Designing a nanobody against the TrpR-like protein YerC/YecD

The target is the TrpR-like protein YerC/YecD from Eubacteriales.

Target sequence: MTKQPDERKALLFSAVLSLKTPEECENFFCDLCTKTELREMTKRLWAAKLILEGKKYSEIVEETGLSTATITRVNGSLRDGSEGYMTVLSRILKNTEEGK

Starting nanobody, numbered sequentially along the chain: QVQLQESGGGTVQPGGSLKLSCSAAPEYADYILYAGWFRQAPGQEREFVAGITKKRGSTYYADSVKGRFTISRDNAMNAVYLQMNSVKAEDTAVYYCAAIMPTPDDDSGNVRIYWGQGTQVTVSS

Folding the sequences together gives this model.
């Protein structure tokens, strides 16, 4: 007999994959998360973006309000994690050709 | 300083094929965690084309190029390739190589994205 899959995780991923617009994303995550939970998720993703752009930790703290410990954890996920940040952010990052 | 060298750009007829290459100095090859290709046409924002991860070897493609383009790499990520088949006029753009790796001059091991200089691909009859 095989283990039953984690149906709760599968439902969450299916729900996220069904979202089509920023409005749908906002409505779904605002219902699913507390304001604090959503804020922290957005800060962590923003920090991952800033790390990839080469920003200093002091700049990342200033922009996000995250602790350096949290920023270090985000960097660890970029370096040694499940490649989720790299996959998603590489798709959506927009950089200038001249490196400004 | 990390330098990425693109090559293989040029002019190709619609329906034709072209292969782009991107390489990094050998001392960086084992540190590249992700490599990819982006493009920018005149008057457009830069867009993702294709990417490949080191750890899982997973490949990702923009919808506009699926089935026509193939990203590949050598075993050490020293070189990354974009095989472009069945090219269309809308594929005309400057193509940029990108790599994500730890910063070589930094004691923290922070990762960063690095960009190549770009290579022109022009699809014209």

All structures and outcomes here are computed predictions, and none has been checked in the laboratory.

Q: The first mutant is L33K + Y34L, in the binder's CDR1. L33 rests against target R79 and M86, while Y34 touches target M86 and hydrogen-bonds to S90. Is this a predicted gain or loss for binding, in your view?

A: Seemingly a large loss. The mutant has no reliable bound structure, so contacts cannot show which mutation is responsible. The starting design remains the parent sequence, on which the next mutant is built.

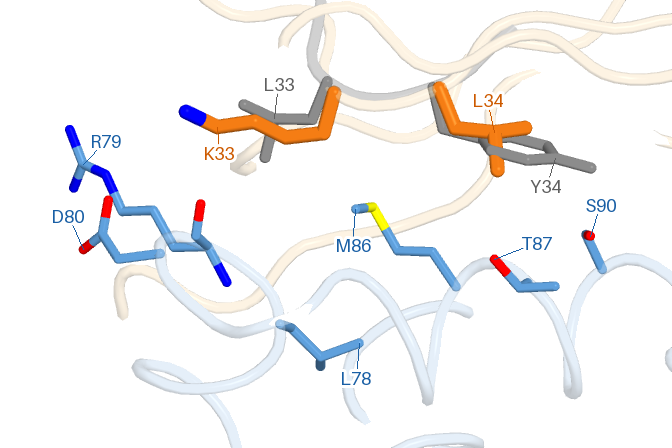
L33K + Y34L overlaid on the parent pose near target R79, M86 and S90, with old side chains gray, new ones orange and target residues blue. Throughout, dashed lines are the polar contacts of just the one model drawn; the discussion ignores those that don't recur across predictions.

Q: Would L33Y + T53D help or hurt the interaction? Binder L33 touches target R79 and M86, and T53 in CDR2 hydrogen-bonds to target E83.

A: It is predicted to hurt badly, leaving no dependable pose. An aspartate might repel the acidic E83, although the bulkier tyrosine could also contribute.

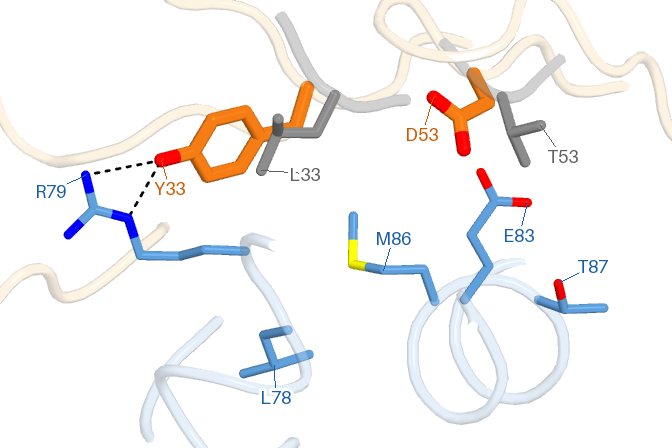
L33Y + T53D with target R79, E83 and M86.

Q: Binder Y34 contacts target M86 and S90, while N110 in CDR3 touches target N75 and hydrogen-bonds to Y57. Identify the impact of Y34D + N110E on predicted binding strength.

A: Computed strength falls sharply, and the binder's placement is uncertain. Partly burying two charges against uncharged partners may be costly.

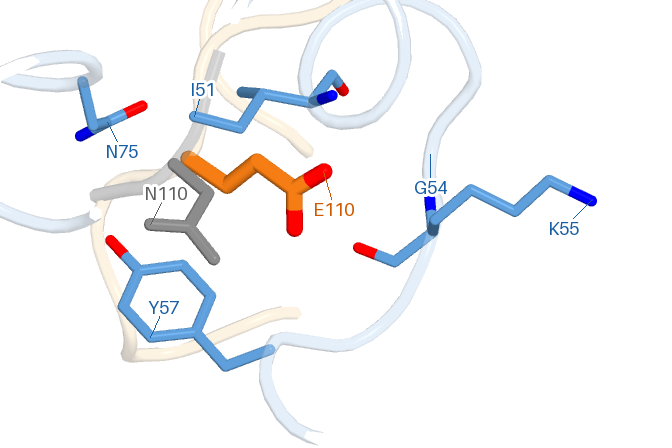
N110E overlaid on the parent pose near target I51, Y57 and N75.

Q: In CDR3, I100 lies against target L52 and M86, and R112 against target G54. Do you expect I100V + R112I to be a gain or a loss?

A: Seemingly a heavy loss, with no trustworthy complex. Valine may underfill a hydrophobic contact, or isoleucine may be a poor substitute for the long, flexible arginine.

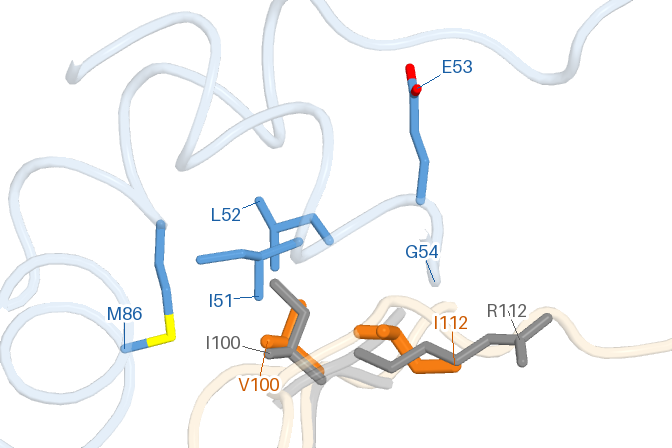
I100V + R112I with target L52, G54 and M86.

Q: Would L33F + Y34I + G109L help or hurt? Binder L33 and Y34 together cover target R79, M86 and S90, and the backbone of G109 in CDR3 hydrogen-bonds to R79.

A: The prediction is that it hurts greatly. No clear pose emerges, and the effects of the mutations cannot be separated.

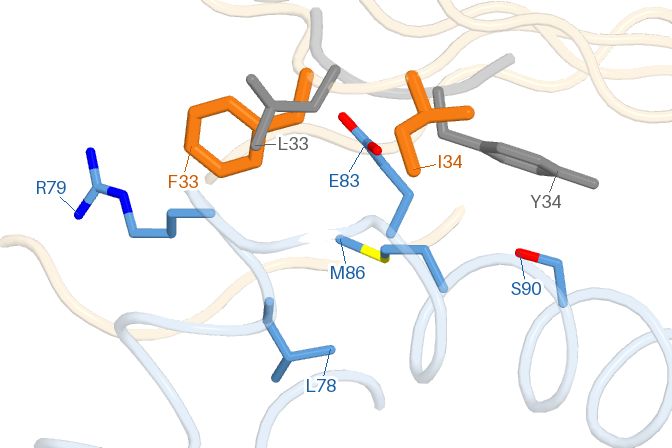
L33F + Y34I with target R79, M86 and S90.

Q: Binder Y34 hydrogen-bonds to target S90, G109 bonds to target R79, and R56 in CDR2 forms a salt bridge with target E83. What does Y34M + R56Q + G109F do to modelled binding strength?

A: Modelled strength decreases. M34 touches target M86, T87 and S90 but lacks the hydrogen bond. Q56 keeps hydrogen bonds to target S82 and E83 without the salt bridge, and the F109 backbone bonds to target N75 instead of R79. The lost polar interactions may explain the decline.

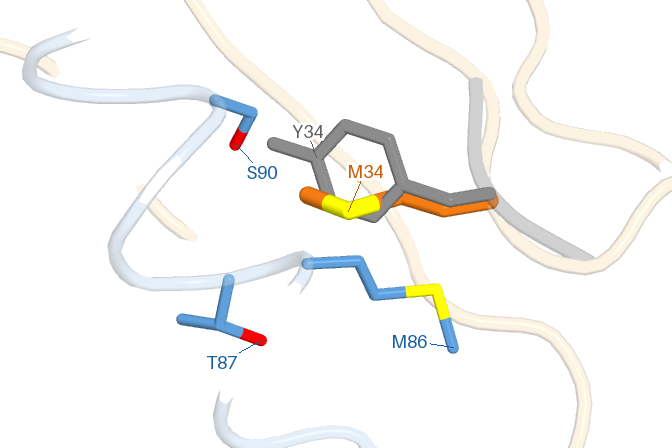
Y34M with target M86, T87 and S90.

Q: Binder I100 touches target L52 and M86, G109 bonds to target R79, and N110 meets target Y57 and N75. Would you call I100L + G109T + N110F a gain or a loss?

A: Seemingly a severe loss, with no convincing predicted pose. The altered side-chain shapes may disturb how CDR3 fits the target.

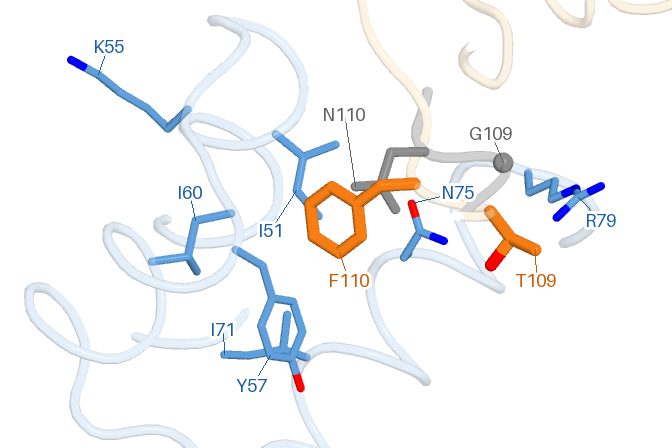
G109T + N110F with target Y57, N75 and R79.

Q: Binder R56 engages target S82 and E83, and binder R112 leans on target G54. Would R56N + R112V help or hurt the interaction?

A: It is expected to hurt considerably. New contacts cannot be assigned, but removing the positive charge beside E83 is one plausible cost.

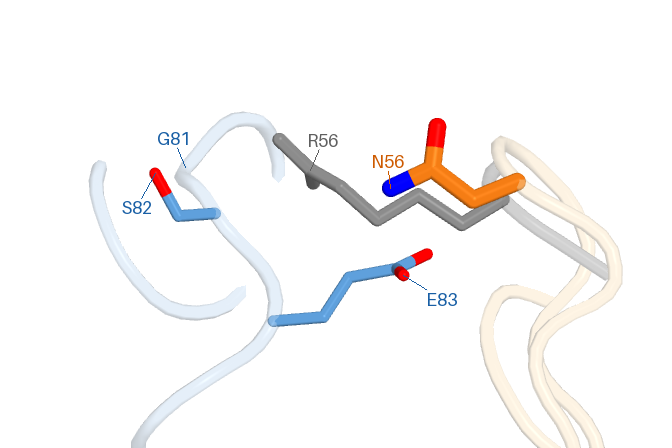
R56N with target G81, S82 and E83.

Q: Identify the predicted impact of Y34S + R112H, which replaces the binder's ring against target M86 and S90 and its arginine against target G54.

A: Predicted binding strength drops steeply. The bound structure is too uncertain to supply a reason.

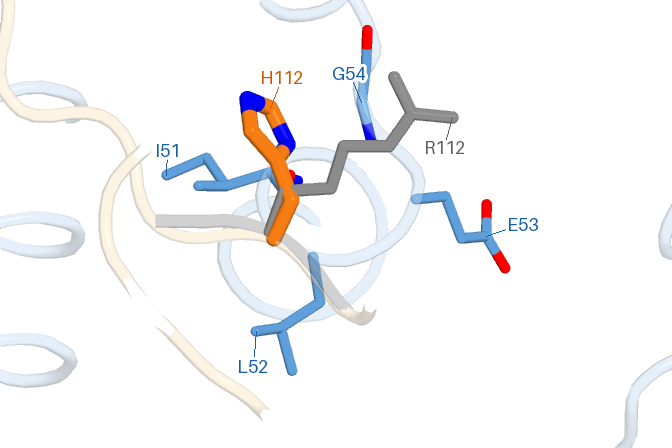
R112H with target L52, E53 and G54.

Q: Binder Y34 meets target M86 and S90. V111 in CDR3 nestles against target L78 and R79, with its backbone bonded to N75. Is Y34L + V111M a gain or a loss, in your view?

A: A large predicted loss, without a settled pose. Methionine may be too long for valine's place, though it is not tested alone.

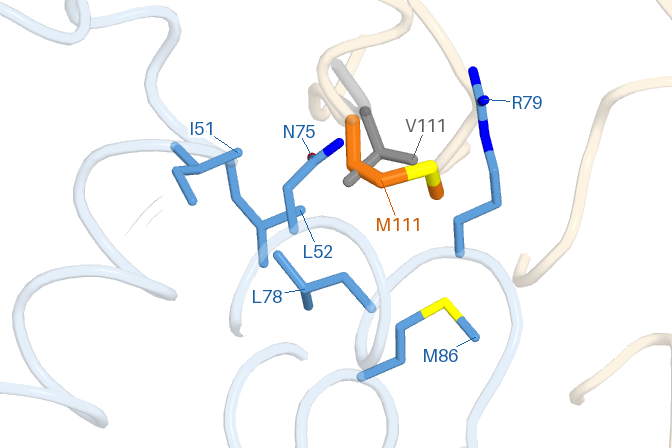
V111M with target N75, L78 and R79.

Q: Would K54R + T103S + I113L help or hurt? K54 in CDR2 only grazes target E83. In CDR3, T103 has no lasting contact, while I113 touches target L52 and shares a backbone hydrogen bond with it.

A: Neither, really, according to the prediction. R54 and S103 stay peripheral, and L113 keeps both interactions with L52, probably because these are conservative swaps. The parent sequence is unchanged.

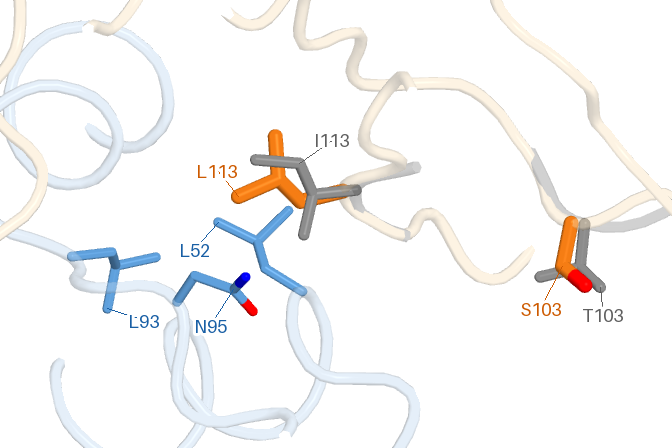
T103S + I113L with target L52, L93 and N95.

Q: In CDR1, Y31 makes no stable contact and L33 touches target R79 and M86. P102 in CDR3 just brushes R79. How does Y31R + L33K + P102I affect computed binding strength?

A: Computed strength increases, and this mutant becomes the parent sequence. K33 keeps leucine's contacts and adds a salt bridge to target D80, I102 settles against R79, and R31 still has no steady partner. Lysine plausibly suits this spot because its hydrocarbon stem packs while its charged tip reaches the acid. L33K also appears in the first mutant, however, so any benefit seems to depend on the accompanying mutations.

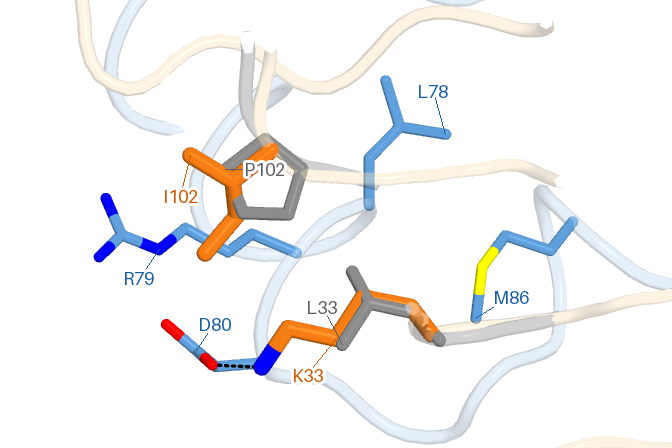
L33K + P102I with target R79, D80 and M86.

Q: In CDR2, K55 hydrogen-bonds to the target backbone at D80 and G81 and contacts E83, while Y60 lies against target T87 and R91. Do you judge K55A + Y60K a gain or a loss?

A: Seemingly a major loss in predicted binding. A55 retains only its backbone bond to E83. K60 still touches T87 and R91 but brings a positive charge close to that arginine. Lost bonds and repulsion may both contribute.

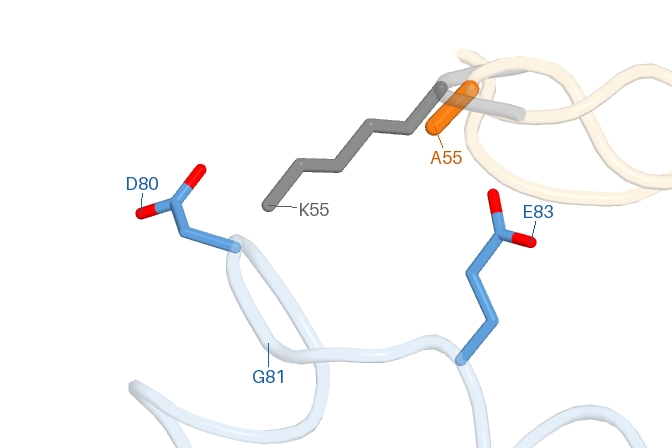
K55A with target D80, G81 and E83.

Q: Binder K33 pairs with target D80, while binder I102 and R112 touch target R79 and G54, respectively. Would K33Q + I102V + R112Y help or hurt?

A: It is predicted to hurt severely, and no reliable complex is found. Neutral glutamine cannot form the salt bridge, which may be part of the cause.

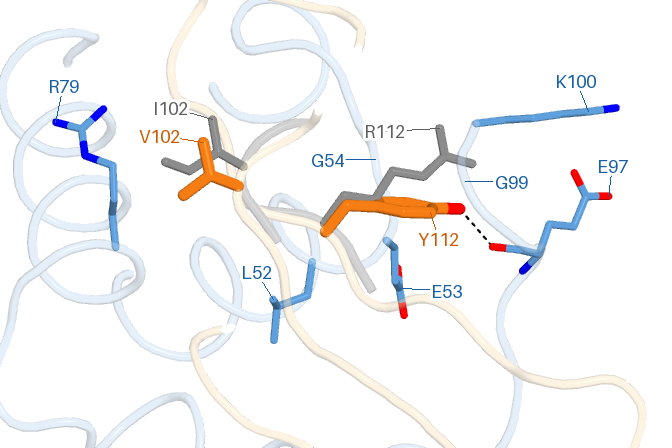
I102V + R112Y with target L52, G54 and R79.

Q: Binder K33 contacts target R79, D80 and M86, and binder R56 lies along target S82 and E83. Identify the impact of K33N + R56S on expected binding strength.

A: Expected strength decreases. N33 touches M86 and bonds to the R79 backbone but makes no salt bridge. S56 hydrogen-bonds to E83 but loses S82, and binder K55 loses its bond to the D80 backbone. A looser hold on this stretch of the target is the likely reason.

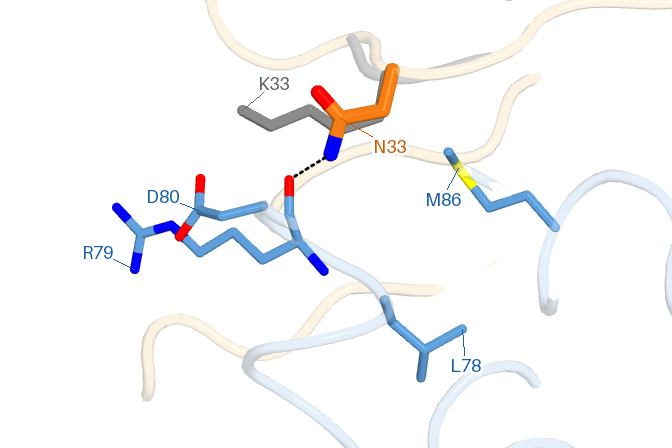
K33N with target R79, D80 and M86.

Q: Binder Y34 touches target M86 and hydrogen-bonds to S90, and binder N110 now hydrogen-bonds to both target Y57 and N75. Is Y34L + N110L a gain or a loss, in your view?

A: Seemingly a gain in predicted binding, and it becomes the parent sequence. L34 touches only M86, while L110 lies against Y57 and N75 and reaches target I51. Binder Y60 gains a hydrogen bond to S90 and R112 gains one to the target's G54 backbone, although binder G109 loses its bond to target R79. Broader hydrophobic contact and the new bonds may outweigh the losses. Since Y34L also occurs in two much poorer mutants, it cannot be credited alone.

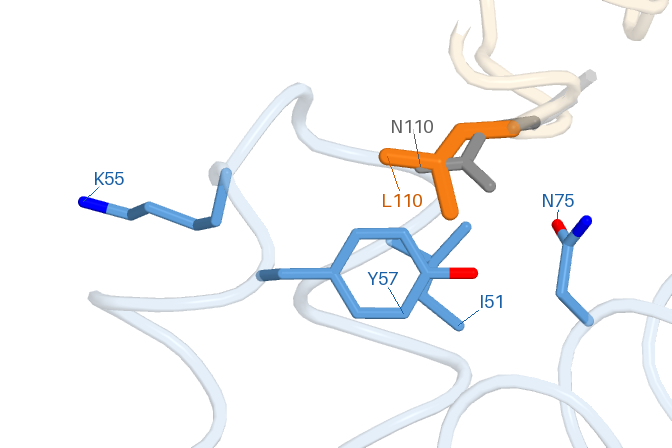
N110L with target I51, Y57 and N75.

The best design carries Y31R + L33K + Y34L + P102I + N110L. It is predicted to be far better than the start, with moderate confidence in its interface.

Final sequence: QVQLQESGGGTVQPGGSLKLSCSAAPEYADRIKLAGWFRQAPGQEREFVAGITKKRGSTYYADSVKGRFTISRDNAMNAVYLQMNSVKAEDTAVYYCAAIMITPDDDSGLVRIYWGQGTQVTVSS

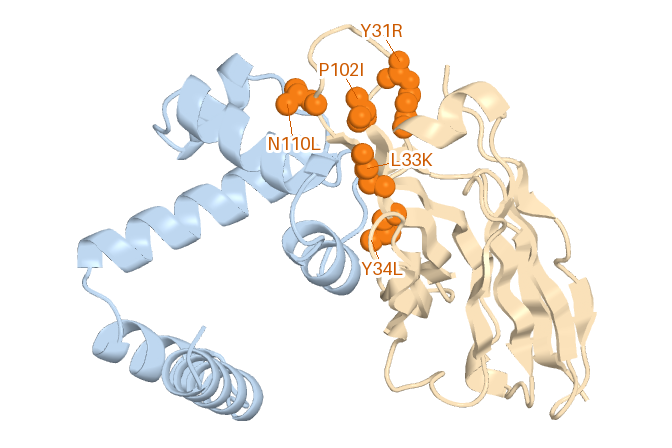
The whole final complex, with the target pale blue, the binder pale orange and side chains that differ from the start as orange spheres.

The predictions favor a binder that meets the target's D80 to E83 stretch with positive charges and hydrogen-bond donors, here K33, T53, K55 and R56. They also favor aliphatic binder side chains nearby: L34 and I100 on target M86, I102 and V111 on target R79, and L110 on target I51 and Y57. The binder's aromatic Y60 covers target T87 and R91, its framework E45 pairs with target K94, and its CDR3 backbone bonds to target N75 and L52.

The predictions disfavor like charges beside target E83 or R91, shorter side chains at binder positions 55 and 56, aromatic rings at 33, and replacement of binder I100, G109 or R112. Each warning comes from combined mutations, and the same substitution can fare very differently in different company.